Designing a nanobody against a DUF7832 domain-containing protein

A helical surface that mixes hydrophobic and charged side chains poses a chemical problem: a binder must cover the greasy groups while finding partners for the polar ones it takes away from water. Our target, a DUF7832 domain-containing protein from Gammaproteobacteria, presents such a surface to a 113-residue nanobody.

Target sequence: MNSYASIILGGSDRNVEFLGAYIAWLINARMFVEAIERISGEAITRVRMQSATGADFLATELHGELEASHLTENGRDFTEHYFLSGFYKQDFLKVEFTGENEWLRYAELAPLISAAYRDYQASKKPSLGKKLAKVLKFPGKR

Starting nanobody: QVQLQESGGGLVQPGGSLRLSCAASGTISKSAILGWYRQAPGKERELVASINGNGRTNYAESVEGRFTISRDNVKNTLYLQMNSLKPEDTAMYYCRDYSKGSWGQGTQVTVSS

Backbone model:
Amino acid sequence: MNSYASIILGGSDRNVEFLGAYIAWLINARMFVEAIERISGEAITRVRMQSATGADFLATELHGELEASHLTENGRDFTEHYFLSGFYKQDFLKVEFTGENEWLRYAELAPLISAAYRDYQASKKPSLGKKLAKVLKFPGKR
Amino acid sequence: QVQLQESGGGLVQPGGSLRLSCAASGTISKSAILGWYRQAPGKERELVASINGNGRTNYAESVEGRFTISRDNVKNTLYLQMNSLKPEDTAMYYCRDYSKGSWGQGTQVTVSS
Repeated sequence: MNSYASIILGGSDRNVEFLGAYIAWLINARMFVEAIERISGEAITRVRMQSATGADFLATELHGELEASHLTENGRDFTEHYFLSGFYKQDFLKVEFTGENEWLRYAELAPLISAAYRDYQASKKPSLGKKLAKVLKFPGKR
Repeated sequence: QVQLQESGGGLVQPGGSLRLSCAASGTISKSAILGWYRQAPGKERELVASINGNGRTNYAESVEGRFTISRDNVKNTLYLQMNSLKPEDTAMYYCRDYSKGSWGQGTQVTVSS
């Protein structure tokens, strides 16, 4: 899996504000692997308390690149579904941000990300699909 | 298991139009996100357009205003209308069902005079 940072803004350009807001949501949703939660625990706490931004976390703890290996399996899959599909960019751009306080933007943005996450969870619900997968032996890896 | 089959590709002159179709062999979840990707020789696969279950769409900047994605949940079919085609649009085009991670085999679009 490639770094997600380069995909967000068309090719090689990066927008740390755009990626940073998503990272703040990932931290609050506990989508980072346990090794990062342990090693970067103080930085994670600062983001959860809003004393540092996701962009700060990206710069100091992830060295400027969000990578698939940073995330839990669920975090990677949601990022593929929502971020790489382009809908996160749309939701980010819907939120008018005219102030200096990034957390005001986050307050409007985070509900949109969380709604997308609920839609993602619904799309993975295994009612009829799970029955078909069992009959057809469709294992995410088989 | 859903199988995806793309069709509608071909050779077209610059400025021309094509309509791609992607047929699914099974029922697509109404809430699933579907998308079109393309891959030119020697380049990475890139997102072209996506559509969610509510009809909301997203487009790459390079195709916005020229391409239109749509879906027909009754026929389990995804479409890509491509207008004002340019040589830079030459690529193999793939459809994807994000809820299952499925890809099709691709259909070639070639824009050349």

All structures and binding changes here are computed by a predictive model, and none is measured. Numbering runs sequentially along each chain, without an antibody scheme.

At the start, the nanobody's second binding loop, CDR2, meets target Ser85, Gly86, Phe87, Gln90 and Asp91. CDR1 touches target His81 and Phe87, while CDR3 reaches target Glu80, His81, Ser85 and Lys124. Each round mutates the best nanobody so far, called the incumbent, so every mutated position belongs to the binder.

Round 1. The mutations are R56L and T57D in CDR2. Arg56 lies against target Phe87, hydrogen-bonds to Gln90 and forms a salt bridge with Asp91, close to the like-charged Lys94. Binder Thr57 bonds to target Gln90 through its backbone. It would seem that the pair leaves predicted affinity far lower, so the incumbent stays. The model cannot place this variant reliably. Plausibly, leucine forfeits arginine's polar contacts while aspartate adds negative charge near an acidic part of the target.

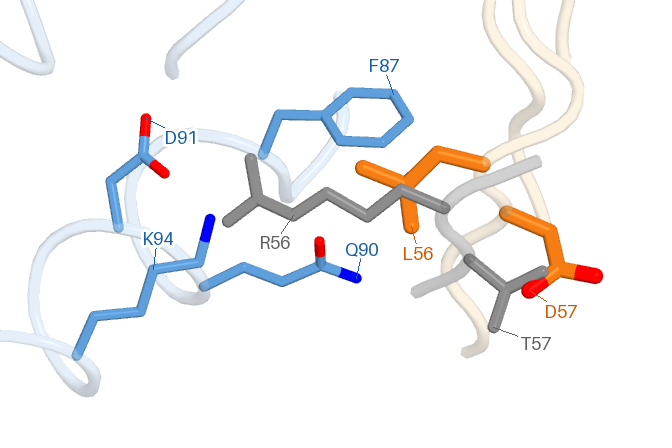
R56L and T57D, with old side chains in gray, new ones in orange, and target Phe87, Gln90, Asp91 and Lys94 in blue. Dashes in these pictures mark polar contacts in a single prediction; a bond that most other predictions lack is treated as absent in the text.

Round 2. I33V in CDR1 accompanies Y98F in CDR3. Ile33 touches target His81 and Phe87, and Tyr98 rests on target Glu80, His81 and Ser85. When these mutations are introduced, the modelled complex is far tighter, and the variant becomes the incumbent. The binder shifts, with Val33 keeping the same partners and Phe98 meeting target Leu84 and Ser85. Shedding a hydroxyl may let the ring settle against the hydrophobic leucine, though the smaller valine could also permit the move.

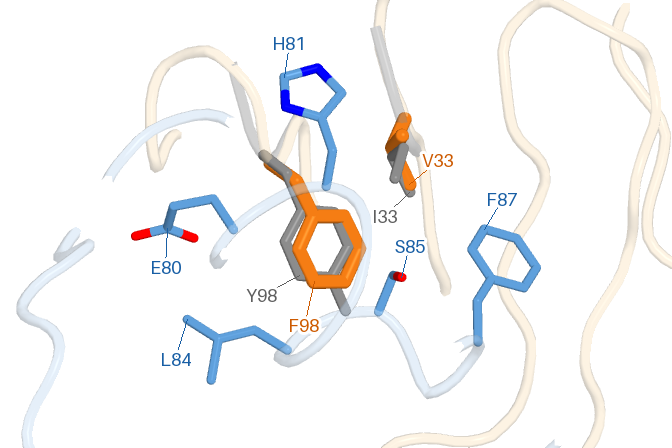
Y98F and I33V near target Glu80, His81, Leu84, Ser85 and Phe87, with the old binder overlaid on the new pose.

Round 3. Next come A32S in CDR1 and R56H. Ala32 has no stable target contact, whereas Arg56 engages target Phe87, Gln90 and Asp91. Note that the pair is expected to weaken the complex, and it is dropped. Ser32 finds no partner, and His56 only grazes target Phe87. The likely cause is that histidine, shorter and mostly neutral, cannot replace arginine's hydrogen bond and salt bridge.

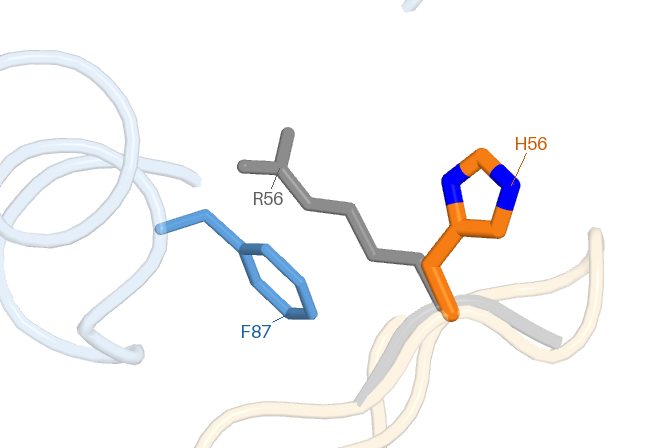
R56H beside target Phe87, with the old binder overlaid on the new pose.

Round 4. R56V is combined with R96K and F98Y in CDR3. Arg56 pairs with target Asp91, Arg96 forms a salt bridge with target Glu80, and Phe98 covers target Leu84 and Ser85. Predicted affinity decreases sharply relative to the incumbent, which stays. In a shifted pose, Val56 retains only target Phe87, Lys96 scarcely reaches target Glu80, and Tyr98 resumes its starting contacts. Losing the salt bridges probably matters, but so may the restored hydroxyl.

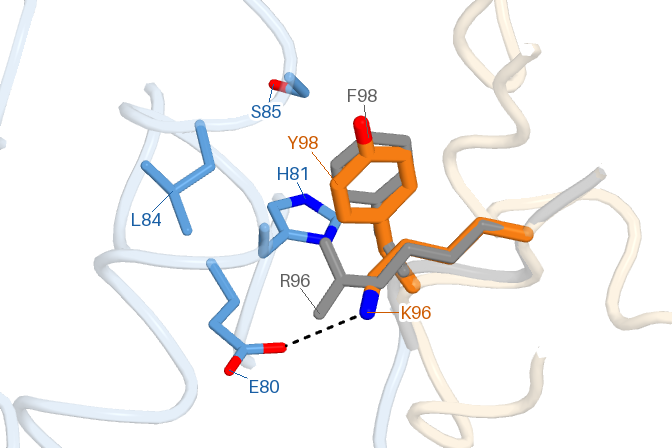
F98Y and R96K near target Glu80, His81, Leu84 and Ser85, with the old binder overlaid on the new pose.

Round 5. The mutations are N52P in CDR2 and R96W. Asn52 leans on target Phe87, and Arg96 pairs with target Glu80. As far as predicted binding goes, the combination is highly detrimental and is discarded. No dependable pose emerges. Tryptophan cannot supply a positive charge, and proline may distort CDR2, so either could be responsible.

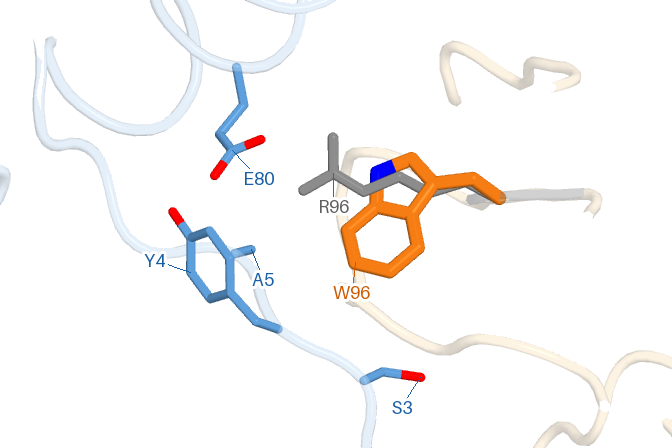
R96W with target Ser3, Tyr4, Ala5 and Glu80, the variant overlaid on the earlier design's pose.

Round 6. S50Y and N54W in CDR2 join R96Y. Ser50 hydrogen-bonds to the backbone of target Ser85, Asn54 has no regular partner, and Arg96 holds target Glu80. The computed verdict is strongly destabilizing for binding, and the incumbent stands. The binding geometry is too uncertain to read. A ring at position 50 may crowd the interface, and the charge at 96 is again missing.

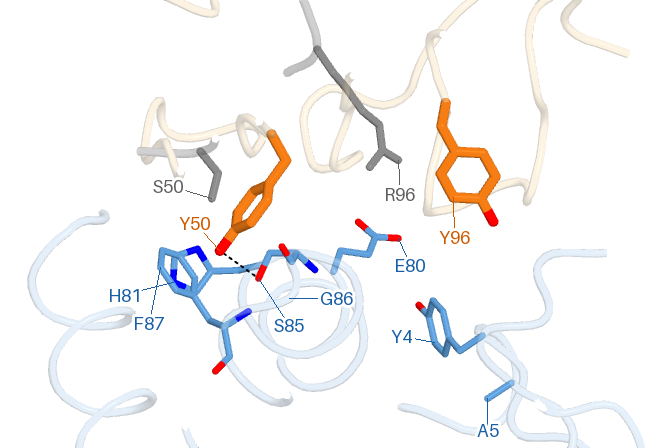
S50Y and R96Y with target residues including Glu80, His81, Ser85 and Phe87.

Round 7. N58H in CDR2 comes with F98E and S102F in CDR3. Asn58 bonds to the backbone of target Ser85 and touches Gly86 and Phe87. Binder Phe98 sits on target Leu84 and Ser85, while binder Ser102 makes no lasting contact. It would seem that these mutations leave predicted affinity much lower, and none is kept. Without a trustworthy pose, we can only suspect that glutamate suits the hydrophobic contact poorly or that histidine disrupts the backbone bond.

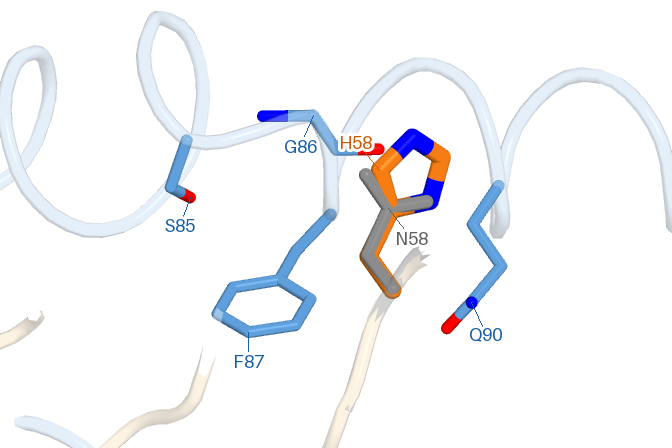
N58H near target Ser85, Gly86, Phe87 and Gln90, the variant overlaid on the earlier design's pose.

Round 8. K30S in CDR1 is paired with S50G. Lys30 has no stable target contact, and Ser50 bonds to the backbone of target Ser85. When the pair is introduced, the modelled complex is tighter, giving a new incumbent. Ser30 has no partner either, and Gly50 merely brushes target Ser85 and Phe87. A hydrogen bond is lost, so the contacts do not explain the gain.

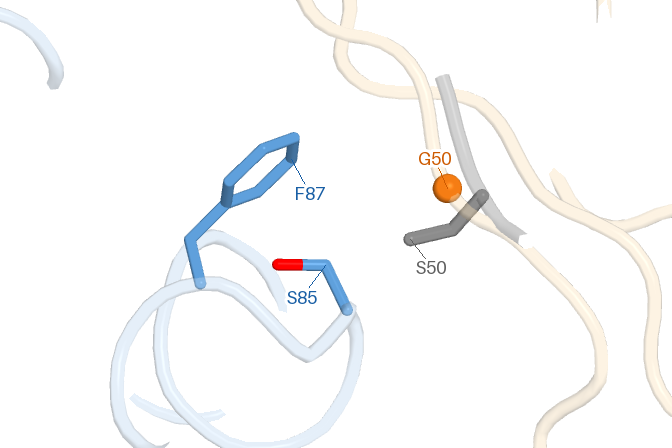
S50G beside target Ser85 and Phe87.

Round 9. G50S comes with K100R in CDR3. Gly50 lightly touches target Ser85 and Phe87, and Lys100 has no consistent contact. Note that these mutations are expected to weaken the complex, so the incumbent remains. Ser50 regains its backbone bond and the pose shifts. Binder Asn58 and Ser99 gain hydrogen bonds to target Gln90 and His81, respectively, while binder Tyr37 loses one to the backbone of target Leu84. This exchange does not clearly account for the decline.

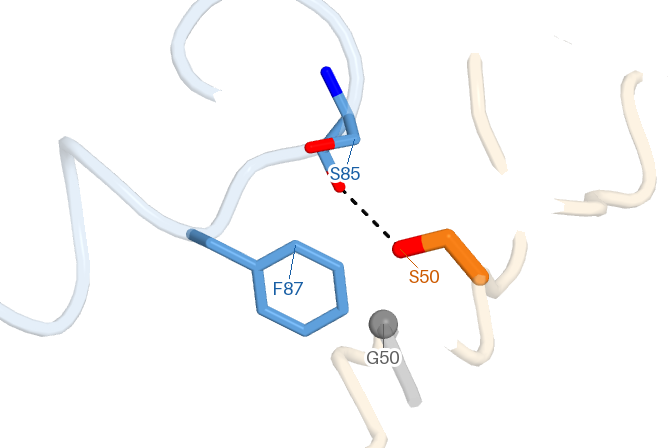
G50S beside target Ser85 and Phe87.

Round 10. S31L and V33A both alter CDR1. Ser31 skims target Ser123, and Val33 rests against target His81 and Phe87. Predicted affinity is roughly maintained, and the incumbent is retained. Leu31 makes fuller contact with target Ser123, while Ala33 only just reaches target His81 and Ser85. Packing gained at one position may offset packing lost at the other.

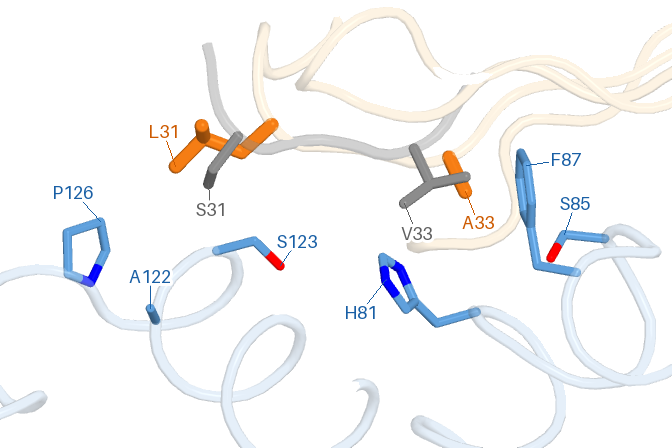
V33A and S31L with target residues including His81, Ser85, Phe87 and Ser123.

Round 11. S31G is tried with S99D in CDR3. Ser31 and Ser99 make glancing contact with target Ser123 and His81, respectively. As far as predicted binding goes, the pair is about neutral and is not adopted. Gly31 grazes target His81 and Ser123, while Asp99 hydrogen-bonds to target His81 and forms a salt bridge with target Lys124. The cost of stripping water from the charges, or a looser CDR1, might cancel the benefit.

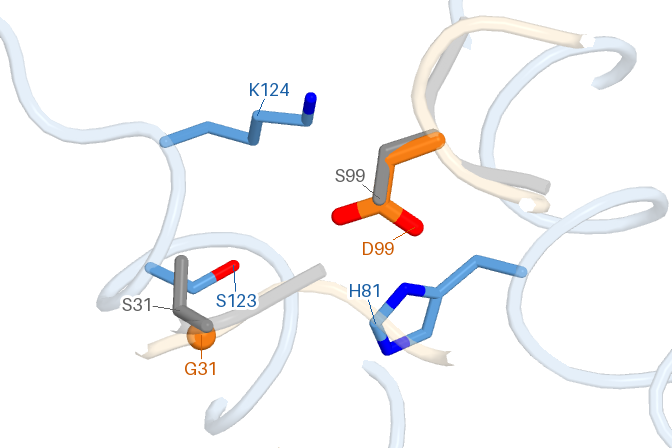
S99D and S31G with target His81, Ser123 and Lys124.

Round 12. G26A in CDR1 accompanies R56K and R96S. Gly26 has no stable contact, and the arginines pair with target Asp91 and Glu80. The computed verdict is destabilizing for binding, and the incumbent holds. Neither Ala26 nor Ser96 engages the target. Lys56 keeps target Phe87 and stays near Lys94, but loses Gln90 and Asp91. Binder Phe98 also loses a contact it had acquired with target Glu80, although binder Ser99 gains a bond to target His81. The missing salt bridges are the likeliest explanation.

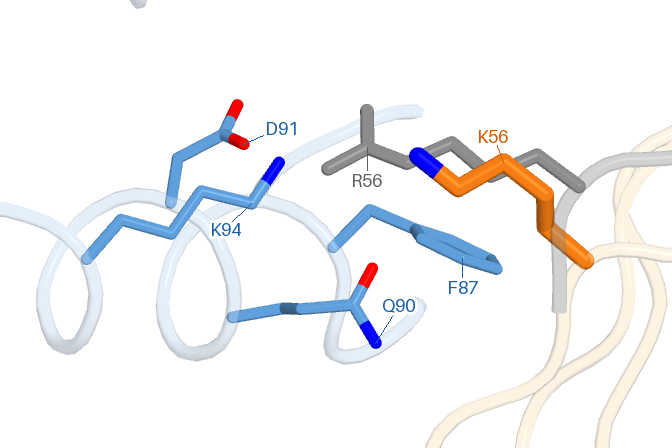
R56K with target Phe87, Gln90, Asp91 and Lys94.

Round 13. S31G, G50S and S99D are now combined. The old residues touch the target only lightly: Ser31 at Ser123, Gly50 at Ser85 and Phe87, and Ser99 at His81. It would seem that this set leaves predicted affinity higher, and it becomes the incumbent. Gly31 remains marginal, Ser50 bonds to the backbone of target Ser85, and Asp99 engages target His81 and Lys124. As in round 9, the pose shifts, binder Asn58 gains its bond to target Gln90, and binder Tyr37 loses its bond to target Leu84. Only G50S separates this variant from round 11, so serine appears to help here. Since rounds 8 and 9 point the other way, its value probably depends on the accompanying residues.

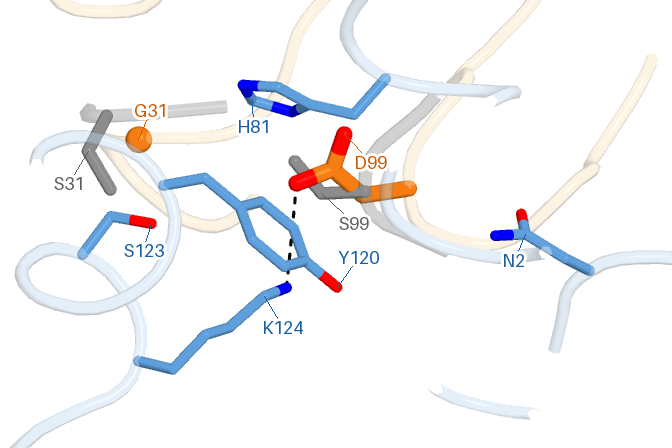
S99D and S31G with target residues including His81, Tyr120, Ser123 and Lys124.

Round 14. N54S and G55L alter CDR2. Asn54 now brushes target Asp119, and Gly55 has no regular partner. When they are introduced, the modelled complex is about as tight as before, and the incumbent stays. Neither new residue makes a stable contact, which suggests that these positions are peripheral. Binder Asp99 loses its salt bridge to target Lys124 without evident net cost.

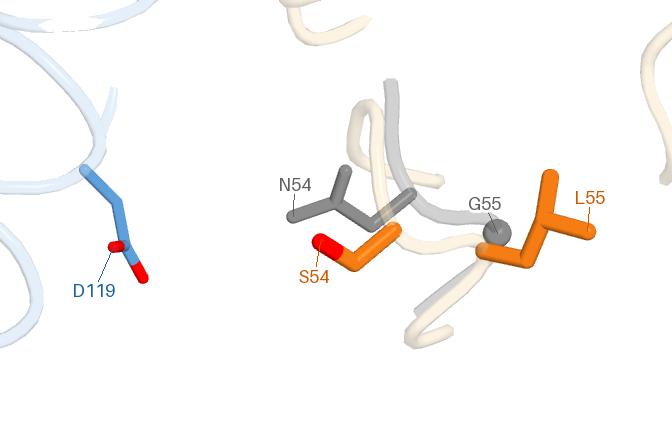
N54S and G55L with target Asp119.

Round 15. N52D, R56K and T57S all fall in CDR2. Asn52 touches target Phe87, Arg56 engages target Phe87, Gln90 and Asp91, and the Thr57 backbone bonds to target Gln90. Note that the set is expected to weaken the complex, and it is rejected. Asp52 and Ser57 preserve the old contacts, but Lys56 again loses target Gln90 and Asp91. Lysine probably lacks the reach and bonding geometry of arginine, though the new charge at 52 may contribute.

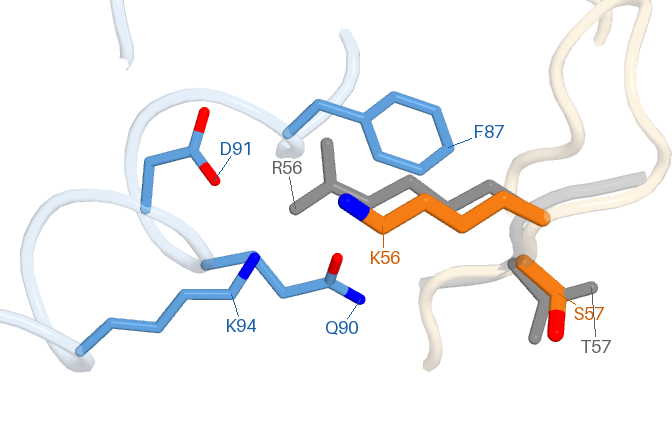
R56K and T57S with target Phe87, Gln90, Asp91 and Lys94.

The best design overall comes from round 13 and differs from the start by K30S, S31G, I33V, Y98F and S99D. It is predicted to bind far better than the starting nanobody, with a confidently modelled interface.

Final nanobody: QVQLQESGGGLVQPGGSLRLSCAASGTISSGAVLGWYRQAPGKERELVASINGNGRTNYAESVEGRFTISRDNVKNTLYLQMNSLKPEDTAMYYCRDFDKGSWGQGTQVTVSS

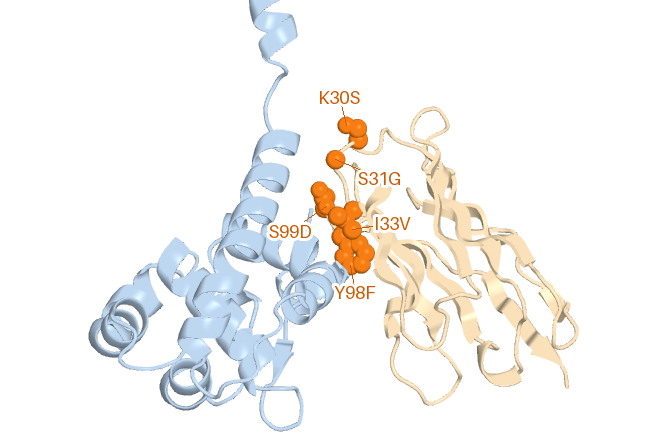
The whole final complex, with the target pale blue, the binder pale orange and side chains that differ from the start as orange spheres.

The predictions favor arginines at binder positions 56 and 96, facing target Asp91 and Glu80. Every variant replacing either fares worse, even with lysine, although each carries other mutations too. They also favor hydrophobic Val33 and Phe98 as a pair, the valine on target His81 and Phe87 and the ring on target Glu80, Leu84 and Ser85. Binder Leu47 and Asn52 complete the packing, while binder Asn58 and the Thr57 backbone supply hydrogen bonds.

Position 50 is best kept small, with serine preferred alongside Gly31 and Asp99. That aspartate complements target His81 and Lys124, though its salt bridge seems dispensable. The predictions argue against giving up either arginine and, less certainly, against bulk at 50, proline at 52, histidine at 58 or an acid at 98.